# A nanobody against an oxidoreductase dimerisation domain, swap by swap

A proline in a loop near the end of the target chain lies amid small and aromatic side chains of the starting binder, a 112-residue nanobody. The target is a pyridine nucleotide-disulphide oxidoreductase dimerisation domain-containing protein from a Gemmatimonadota bacterium. All structures and binding effects here come from computation, not measurement.

Target sequence: MSDRFPVYGLFIDPALGRVGMTEKEAVAKGLNVLTATRRMSQIGRAKEMGETLGFAKLLVDADADTDLILGAAILGPGGDEIVNMLAAFMYSGLPCRRYPKSVLVHPTISELMPWILDSLKPVESSVG

Starting nanobody: EVQLVESGGGLVQAGGSLRLSCVASGITISRSAMAWYRQPPGNERDWVATIGRHRTGYADSVKGRFTVSRDNAKNTLYLQMNSLEPEDTATYYCWDHRNRIWGQGTLVTVSS

Structure prediction before any mutation:
């Protein structure tokens, strides 16, 4: 039994990091998922850097009692580094509610991952 | 038979408050992510709020003003709407994401 999931980065400007499954993959598997997205233009640290192209997107399992992060995509400053952090958390098997909010380095883009989860909504393609 | 029935809509002055209810039958809402959507006149349905097992989420336009909650014993989803604005005028629907079922909607009209 494999518990591995994909993690990769593309070193373009801005960088891209990806981990886990995409929204398309999750919907195709019949999973009930919630998604949250923030554009870099909505993130204070990215604005301070003048790096407002891109987004941070997270997918969470809406079914069962697991509440697990299923995947993420980060296009923006440090996207490749942020997905390493997310991958480490995902491999822990902990539900997303265990992602700490108040102890992370501020200001950073990566500190916002748990706060983005305050905007989880049903994925558009699965709402009939 | 599975149903979601919204209630609590009505006419309210800007700055006022309303509490919407969505009573579920034939399903157990505690096992599902539930959401509120709204459809302004002549527009598509827009996401408003989500309540999952452990987290809530809100559209930016309603953060700080609206609160989603549920009472699992009554199998009922709530939306407390405070500081209402004319732009909040819409038919409000509850959505059971697990079972992919809409309610019938309840109309909220906010007058200036």
């Amino acid at each position: 039994m494999s518990d591995r999931f994909p993690v990769y980065g593309l070193f373009i400007d801005p960088a891209l990091g990806r981990v886990g499954m995409t929204e398309k993959e999750a919907v195709a598997k019949g999973l009930n998922v919630l998604t949250a997205t923030r554009r870099m233009s909505q993130i204070g640290r990215a604005k301070e850097m003048g790096e407002t192209l891109g987004f941070a997107k997270l997918l969470v399992d809406a079914d069962a009692d697991t509440d697990l992060i299923l995947g993420a995509a980060i296009l923006g400053p440090g996207g490749d580094e942020i997905v390493n952090m997310l991958a480490a958390f995902m491999y822990s098997g902990l539900p997303c509610r265990r992602y700490p909010k108040s102890v992370l380095v501020h200001p950073t883009i990566s500190e916002l991952m748990p706060w983005i989860l305050d905007s989880l909504k049903p994925v558009e393609s699965s709402v009939g | 038979e599975v149903q979601l029935v919204e209630s609590g809509g009505g006419l309210v002055q800007a700055g006022g408050s309303l509490r919407l209810s969505c009573v579920a039958s034939g399903i157990t809402i505690s096992r599902s992510a539930m959401a509120w959507y709204r459809q302004p006149p002549g527009n598509e349905r827009d996401w408003v709020a989500t309540i999952g097992r452990h987290r809530t989420g809100y559209a930016d336009s309603v953060k700080g003003r609206f609160t989603v909650s549920r009472d699992n014993a009554k199998n009922t989803l709530y939306l407390q709407m405070n500081s209402l604005e004319p732009e909040d005028t819409a038919t409000y629907y509850c959505w059971d994401h697990r079972n992919r079922i809409w309610g019938q909607g309840t109309l909220v009209t906010v007058s200036s």

Numbering runs sequentially along each chain and follows no antibody scheme. The proline is target Pro122, met by binder Ala35, Tyr37, Trp95 and His97. Nearby, target Leu34 and Val127 offer more nonpolar surface, while the binder's CDR2 loop reaches toward target Ala64 and Asp118. Each trial modifies the current lead, the best design so far.

## Around target Asp118, Pro122 and Asp65

Trial 1 swaps binder Tyr58 to Gln in CDR2, and this variant should bind more avidly than the starting design. Either residue makes a backbone-to-backbone hydrogen bond with target Asp118, and elsewhere binder Arg55 loses its bond to the backbone of target Pro114. These contacts do not explain the gain. Gln58 is carried forward.

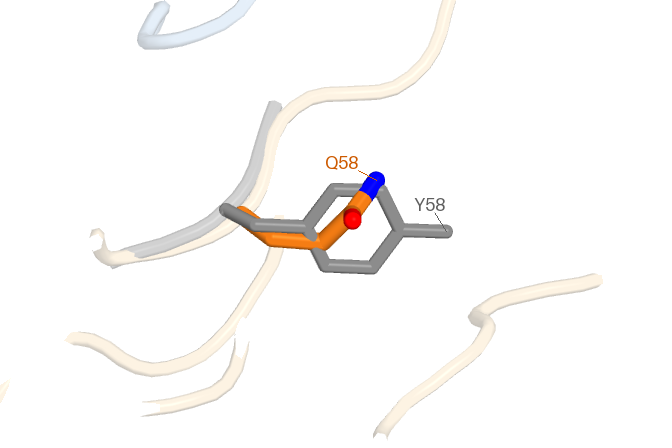
Binder Tyr58 to Gln, with the old side chain gray and the new one orange; target residues, blue in close-ups, are too distant to appear here. Throughout, dashed lines are the polar contacts of just the one model drawn; a bond that most other predictions lack is treated as absent in the text.

Trial 2 changes binder His97 to Tyr in CDR3, and the predicted interaction is severely undermined. Histidine hydrogen-bonds to the backbone of target Val33 and rests against Pro122, whereas the variant cannot be placed reliably. The longer tyrosine may not fit where the smaller ring reaches the target's main chain.

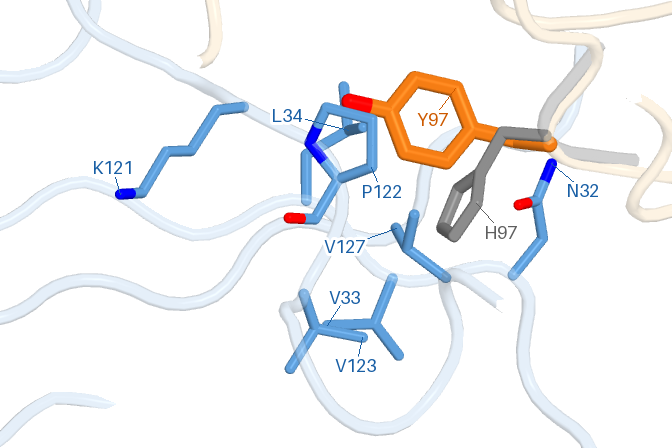
Binder His97 to Tyr, laid onto the earlier design's pose, beside target Asn32, Val33, Leu34 and Pro122.

With binder Arg31 to Ser in trial 3, binding is expected to fall far below that of the current lead. This CDR1 arginine only grazes target Ala64 and Asp65, yet without it no dependable complex emerges. A long, positive side chain may attract the aspartate even without close contact.

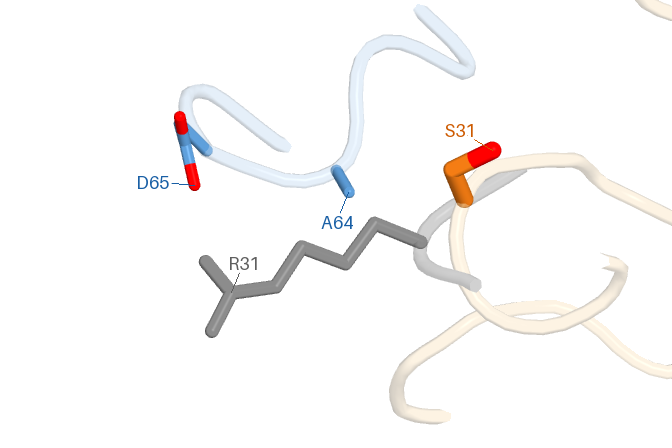
Binder Arg31 to Ser, near target Ala64 and Asp65.

Trial 4 tries binder Arg31 to His, which should bind far less avidly than the current lead. The light contact with target Ala64 and Asp65 again gives way to an uncertain arrangement. Histidine is larger than serine but mostly uncharged, so both results suggest that reach and positive charge matter here.

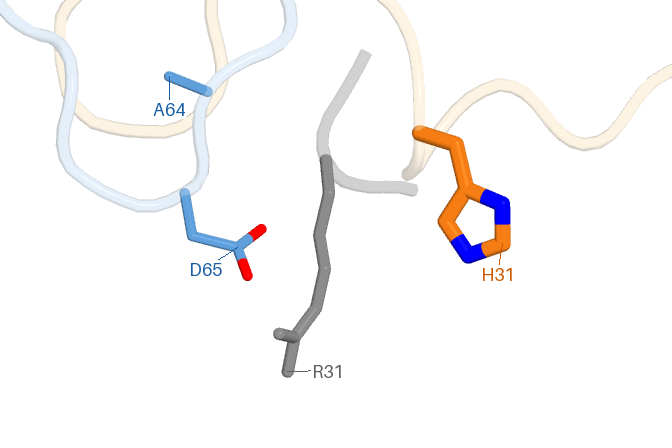
Binder Arg31 to His, near target Ala64 and Asp65.

Once binder Gln58 is swapped to Asp in trial 5, the modelled interaction is greatly weakened. Glutamine bonds through its backbone to target Asp118, and the variant has no trustworthy placement. Aspartate could offer the same backbone atoms, so repulsion between the acidic side chains is a plausible cause, one that neither glutamine nor tyrosine would face.

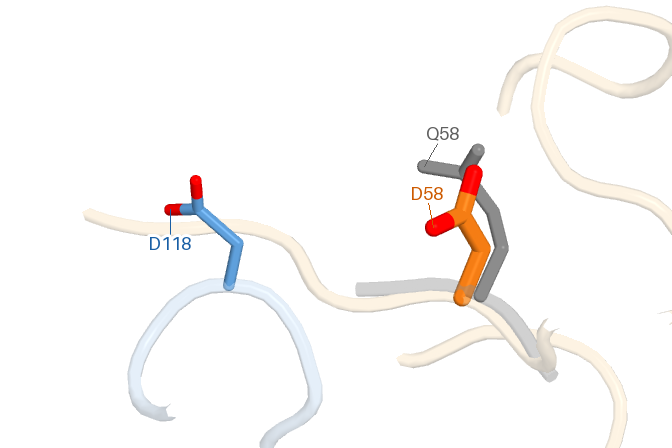
Binder Gln58 to Asp, beside target Asp118.

Trial 6 takes binder His97 to Glu, and binding is expected to decrease sharply. No convincing geometry replaces the histidine's contacts with target Val33 and Pro122. Glutamate is costly to strip of water and its charged group cannot donate a hydrogen bond, either of which could count against it here.

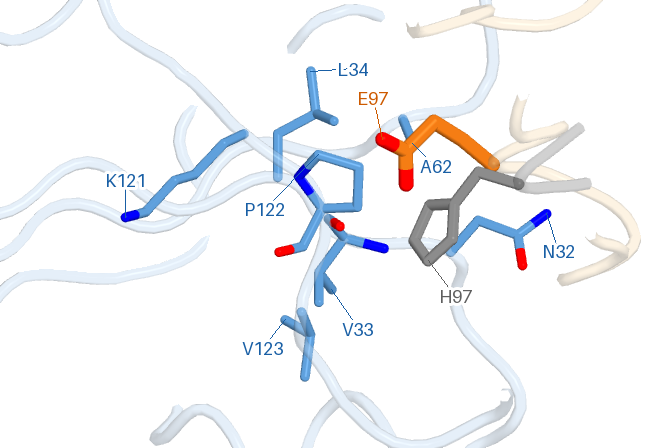
Binder His97 to Glu, among target Asn32, Val33, Leu34 and Pro122.

## CDR2 along target Leu117 to Leu120

The binder with Gly57 to Lys, in trial 7, should hold the target much less avidly than the current lead. Glycine just brushes target Asp118, and the lysine variant finds no well-defined position. Although an opposite charge lies nearby, there may be too little room for a long side chain, or the loop may need glycine's backbone freedom.

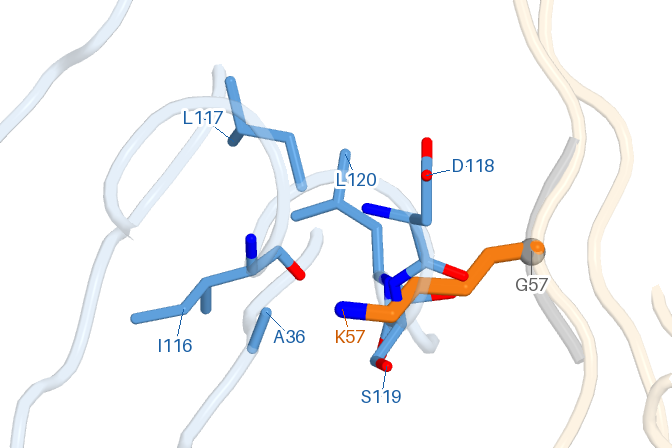
Binder Gly57 to Lys, laid onto the earlier design's pose, near target Leu117, Asp118, Ser119 and Leu120.

Trial 8 swaps binder Thr50 to Leu, and the predicted interaction is badly undermined. Threonine lies against target Leu34 and hydrogen-bonds to the backbone of Leu120, while the variant's contacts cannot be read with confidence. Leucine is bulkier and has no hydroxyl, so it probably cannot fill this mixed polar and nonpolar role.

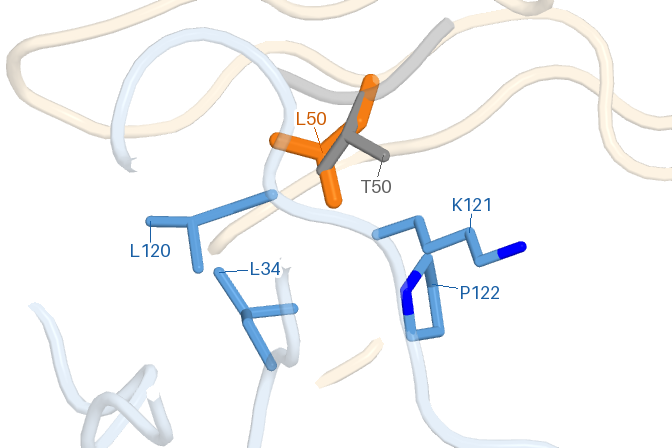
Binder Thr50 to Leu, with target Leu34, Leu120, Lys121 and Pro122.

For binder Arg55 to Ala in trial 9, binding is expected to decrease, though less steeply. In the current lead, arginine leans on target Leu117, hydrogen-bonds to its backbone and forms a salt bridge with Asp118. The variant's placement is uncertain, but a methyl group has neither the length nor the charge to do the same, which likely explains the loss.

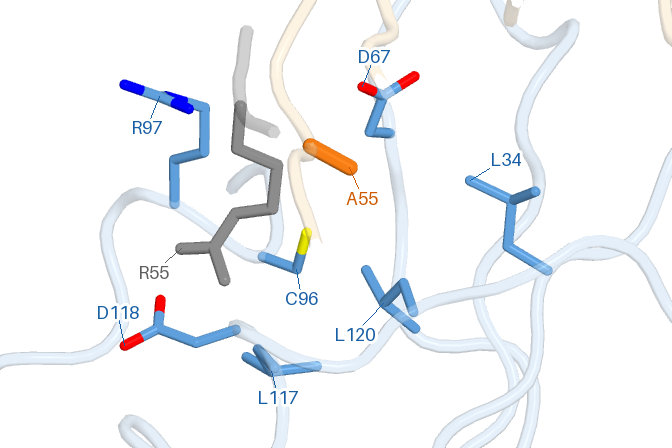
Binder Arg55 to Ala, with target Arg97, Leu117, Asp118 and Leu120.

## The CDR3 arginines and Thr50

Trial 10 changes binder Arg100 to Leu, giving a design that should bind far less avidly. In the current lead this arginine rests on target Ser126, and with leucine the complex is poorly defined. So modest a contact does not account for so large a drop.

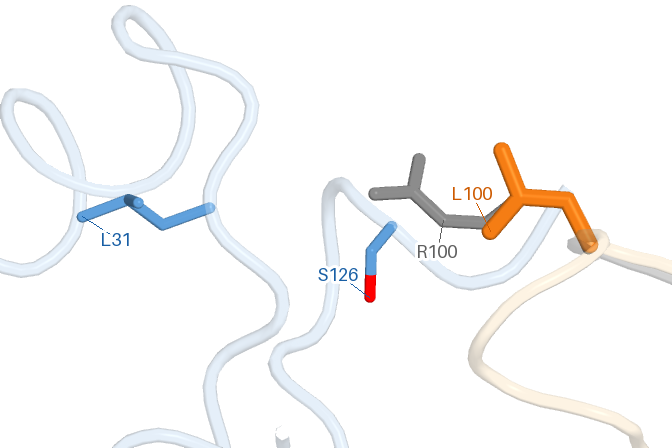
Binder Arg100 to Leu, near target Leu31 and Ser126.

Trial 11 combines binder Thr50 to Ile with Arg98 to Ile, and the computed interaction is greatly weakened. Thr50 meets target Leu34 and the Leu120 backbone, and Arg98 forms a salt bridge with target Asp63. The variant gives no reliable picture. Isoleucine supplies neither hydroxyl nor charge, which fits trial 8, but the blame cannot be divided between the swaps.

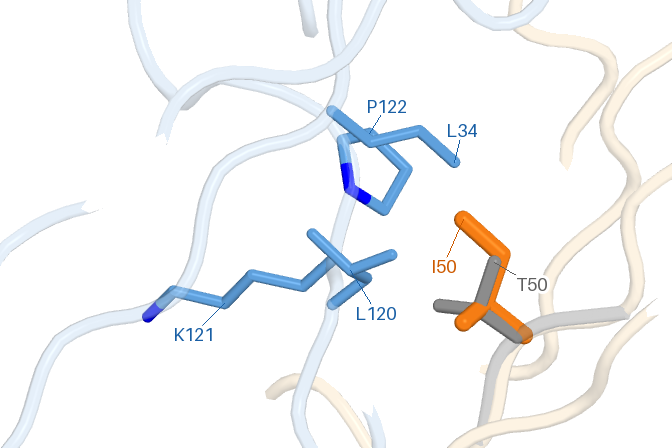
Binder Thr50 to Ile, laid onto the earlier design's pose, with target Leu34, Leu120, Lys121 and Pro122.

With binder Arg100 to Ser in trial 12, binding is expected to drop steeply. Arginine's contact with target Ser126 again gives way to an unsettled complex. Since a small polar residue fares poorly just as a hydrophobic one does, arginine's charge or length may be what matters.

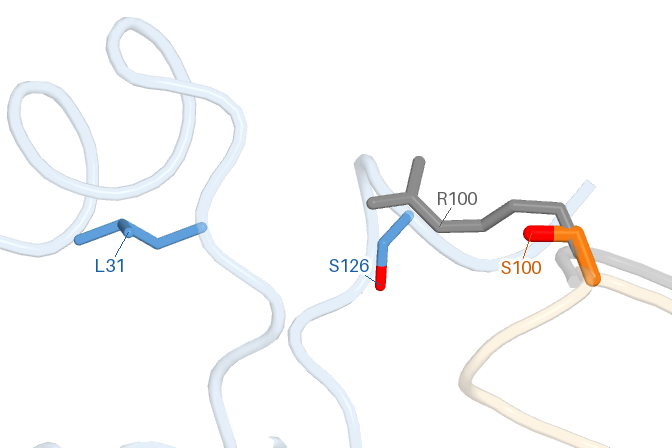
Binder Arg100 to Ser, near target Leu31 and Ser126.

## The target's acidic loop and its neighbours

Trial 13 pairs binder Arg53 to Tyr in CDR2 with His97 to Asn in CDR3, and the result should bind more avidly than the current lead. Arg53 touches target Ala64, hydrogen-bonds to its backbone and forms a salt bridge with Asp65. Tyr53 keeps only the packing, while binder Arg31 takes up a salt bridge with Asp65.

Binder Asn97 preserves the histidine's contacts with target Val33 and Pro122 and adds a hydrogen bond to Asn32. A compact, neutral amide seems to suit this spot better than tyrosine or glutamate, although neither swap is tested alone and neither can take the credit. Both enter the current lead, alongside Gln58.

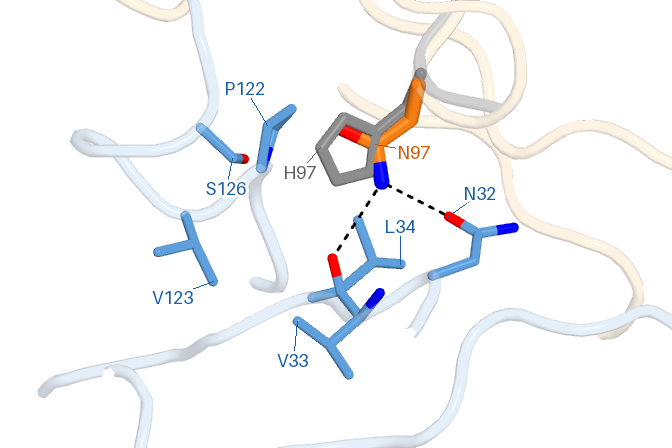
Binder His97 to Asn, among target Asn32, Val33, Leu34 and Pro122.

Once binder Thr56 is swapped to Leu in trial 14, the predicted interaction is roughly preserved. This CDR2 threonine skims target Leu117 and Asp118, and leucine skims only Asp118. The side chain appears to contribute little to the interface, and the current lead keeps threonine.

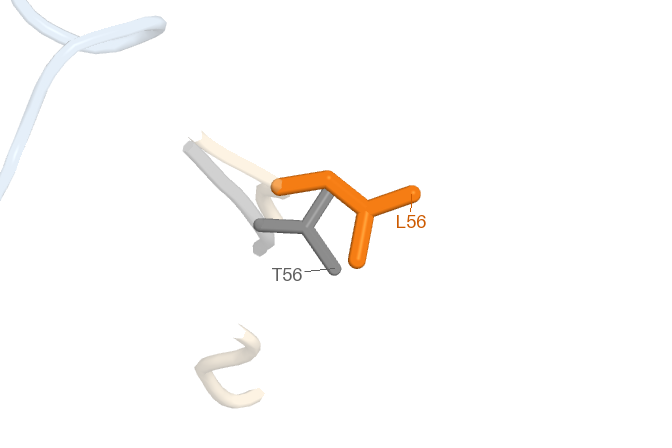
Binder Thr56 to Leu, with no target residue near enough to be drawn.

Trial 15 takes binder His54 to Gly in CDR2, and binding is expected to increase. Histidine lies against target Asp67 and Arg97 and hydrogen-bonds to the latter. Glycine gives these up and bonds through its backbone to target Lys101. Meanwhile binder Tyr53 gains packing against target Ala62 and Asp63, and a hydrogen bond to the Ala62 backbone. Removing a side chain may let the loop settle so that its neighbour fits more closely. Gly54 joins the current lead.

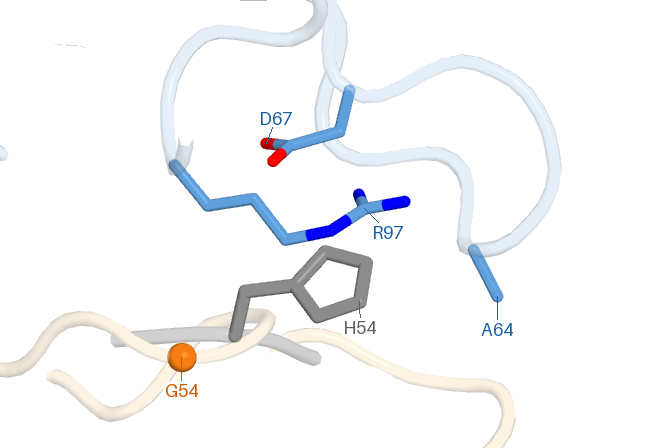
Binder His54 to Gly, with target Ala64, Asp67 and Arg97.

## CDR2 between target Ala64 and Asp118

The binder with Gly57 to Arg, in trial 16, should bind far less avidly than the current lead. Where glycine hardly meets target Asp118, arginine presses against Asp118 and Leu120 and hydrogen-bonds to the Leu117 backbone. Elsewhere, however, binder Gly54 loses its bond to target Lys101, binder Arg55 its bond to the backbone of target Tyr99, and binder Arg31 its packing against target Ala64. Together with the lysine result, this suggests that a long side chain here displaces the loop, so local gains cost contacts farther away.

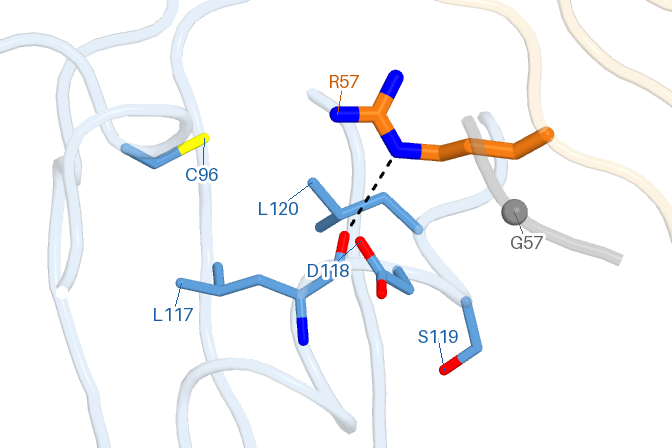
Binder Gly57 to Arg, beside target Leu117, Asp118, Ser119 and Leu120.

Trial 17 swaps binder Tyr53 to Arg and Gln58 to Tyr, restoring both starting residues, and the modelled interaction is severely undermined. Tyr53 spreads across target Ala62, Asp63, Ala64 and Asp67 and bonds to the alanines' backbones, whereas Arg53 offers only a salt bridge with Asp65. Position 58 keeps its backbone bond to target Asp118, but the bonds from binder Gly54 to target Lys101 and from binder Arg55 to target Tyr99 disappear. Losing the ring's broad contact probably hurts, though trial 1 suggests that Tyr58 may share the blame.

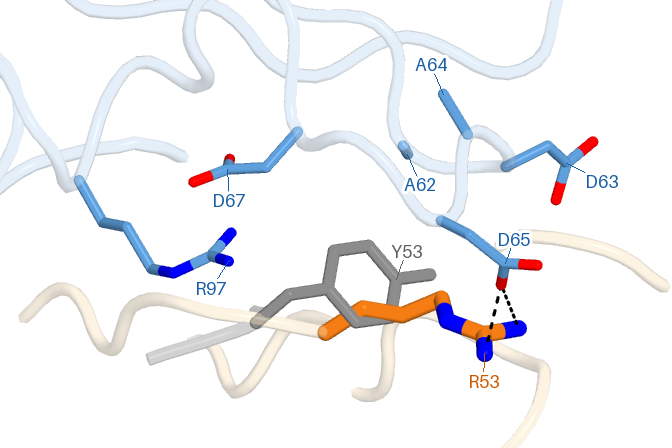
Binder Tyr53 to Arg, with target Ala62, Asp63, Ala64, Asp65 and Asp67.

With binder Tyr53 to Phe and Gly57 to Arg in trial 18, binding is expected to fall far below that of the current lead. Phenylalanine keeps the ring's packing but, lacking a hydroxyl, loses the bonds to the backbones of target Ala62 and Ala64. Arg57 bonds to the backbone of target Leu117 and lies along Asp118, Ser119 and Leu120, and binder Gly54 again loses target Lys101. Because Arg57 alone causes a large predicted loss, this trial cannot tell us what the hydroxyl is worth. Neither swap is kept.

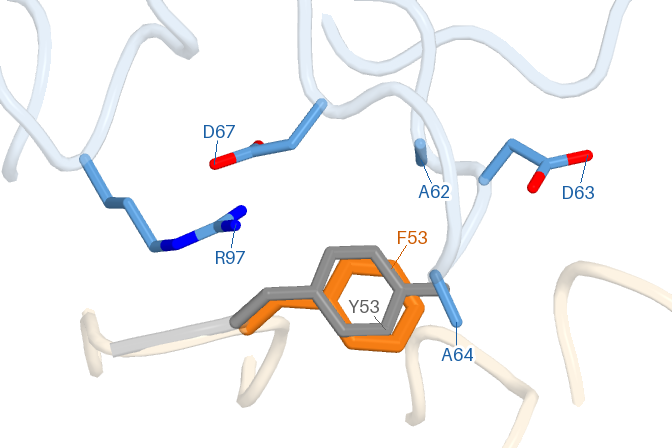
Binder Tyr53 to Phe, with target Ala62, Asp63, Ala64 and Asp67.

## The whole interface

The best design overall comes from trial 15 and carries Arg53 to Tyr, His54 to Gly, Tyr58 to Gln and His97 to Asn. It is predicted to bind far better than the starting nanobody, and its interface is modelled with confidence.

Final nanobody: EVQLVESGGGLVQAGGSLRLSCVASGITISRSAMAWYRQPPGNERDWVATIGYGRTGQADSVKGRFTVSRDNAKNTLYLQMNSLEPEDTATYYCWDNRNRIWGQGTLVTVSS

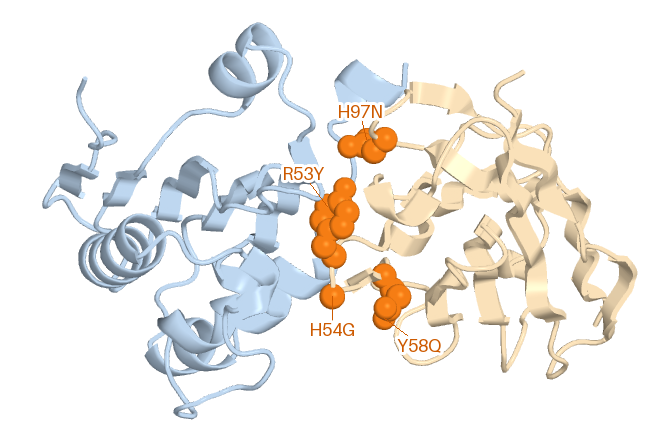
The whole final complex, with the target pale blue, the binder pale orange and the side chains that differ from the start as orange spheres.

The predictions favor a binder that covers the target's nonpolar patch with small and aromatic side chains. Binder Ala33 meets target Leu34, binder Ala35, Tyr37 and Trp95 surround target Pro122, and binder Tyr37, Trp95 and Trp102 cover target Val127, although no trial varies these positions. Beside them, the favored binder residues are compact and able to hydrogen-bond to the target's backbone: threonine at 50, and asparagine or histidine at 97.

In CDR2, the predictions favor tyrosine at 53 against the acidic loop, glycine at 54 and 57, arginine at 55 to pair with target Asp118, and neutral glutamine at 58. Position 56 accepts either threonine or leucine. They also favor keeping binder Arg31, near target Asp65, and binder Arg100, whose role remains unexplained.

The binder changes to avoid, by the same predictions, are acids at 58 or 97, a large ring at 97, a bulky hydrophobic residue at 50, long basic side chains at 57, and the loss of arginine at 31, 55 or 100.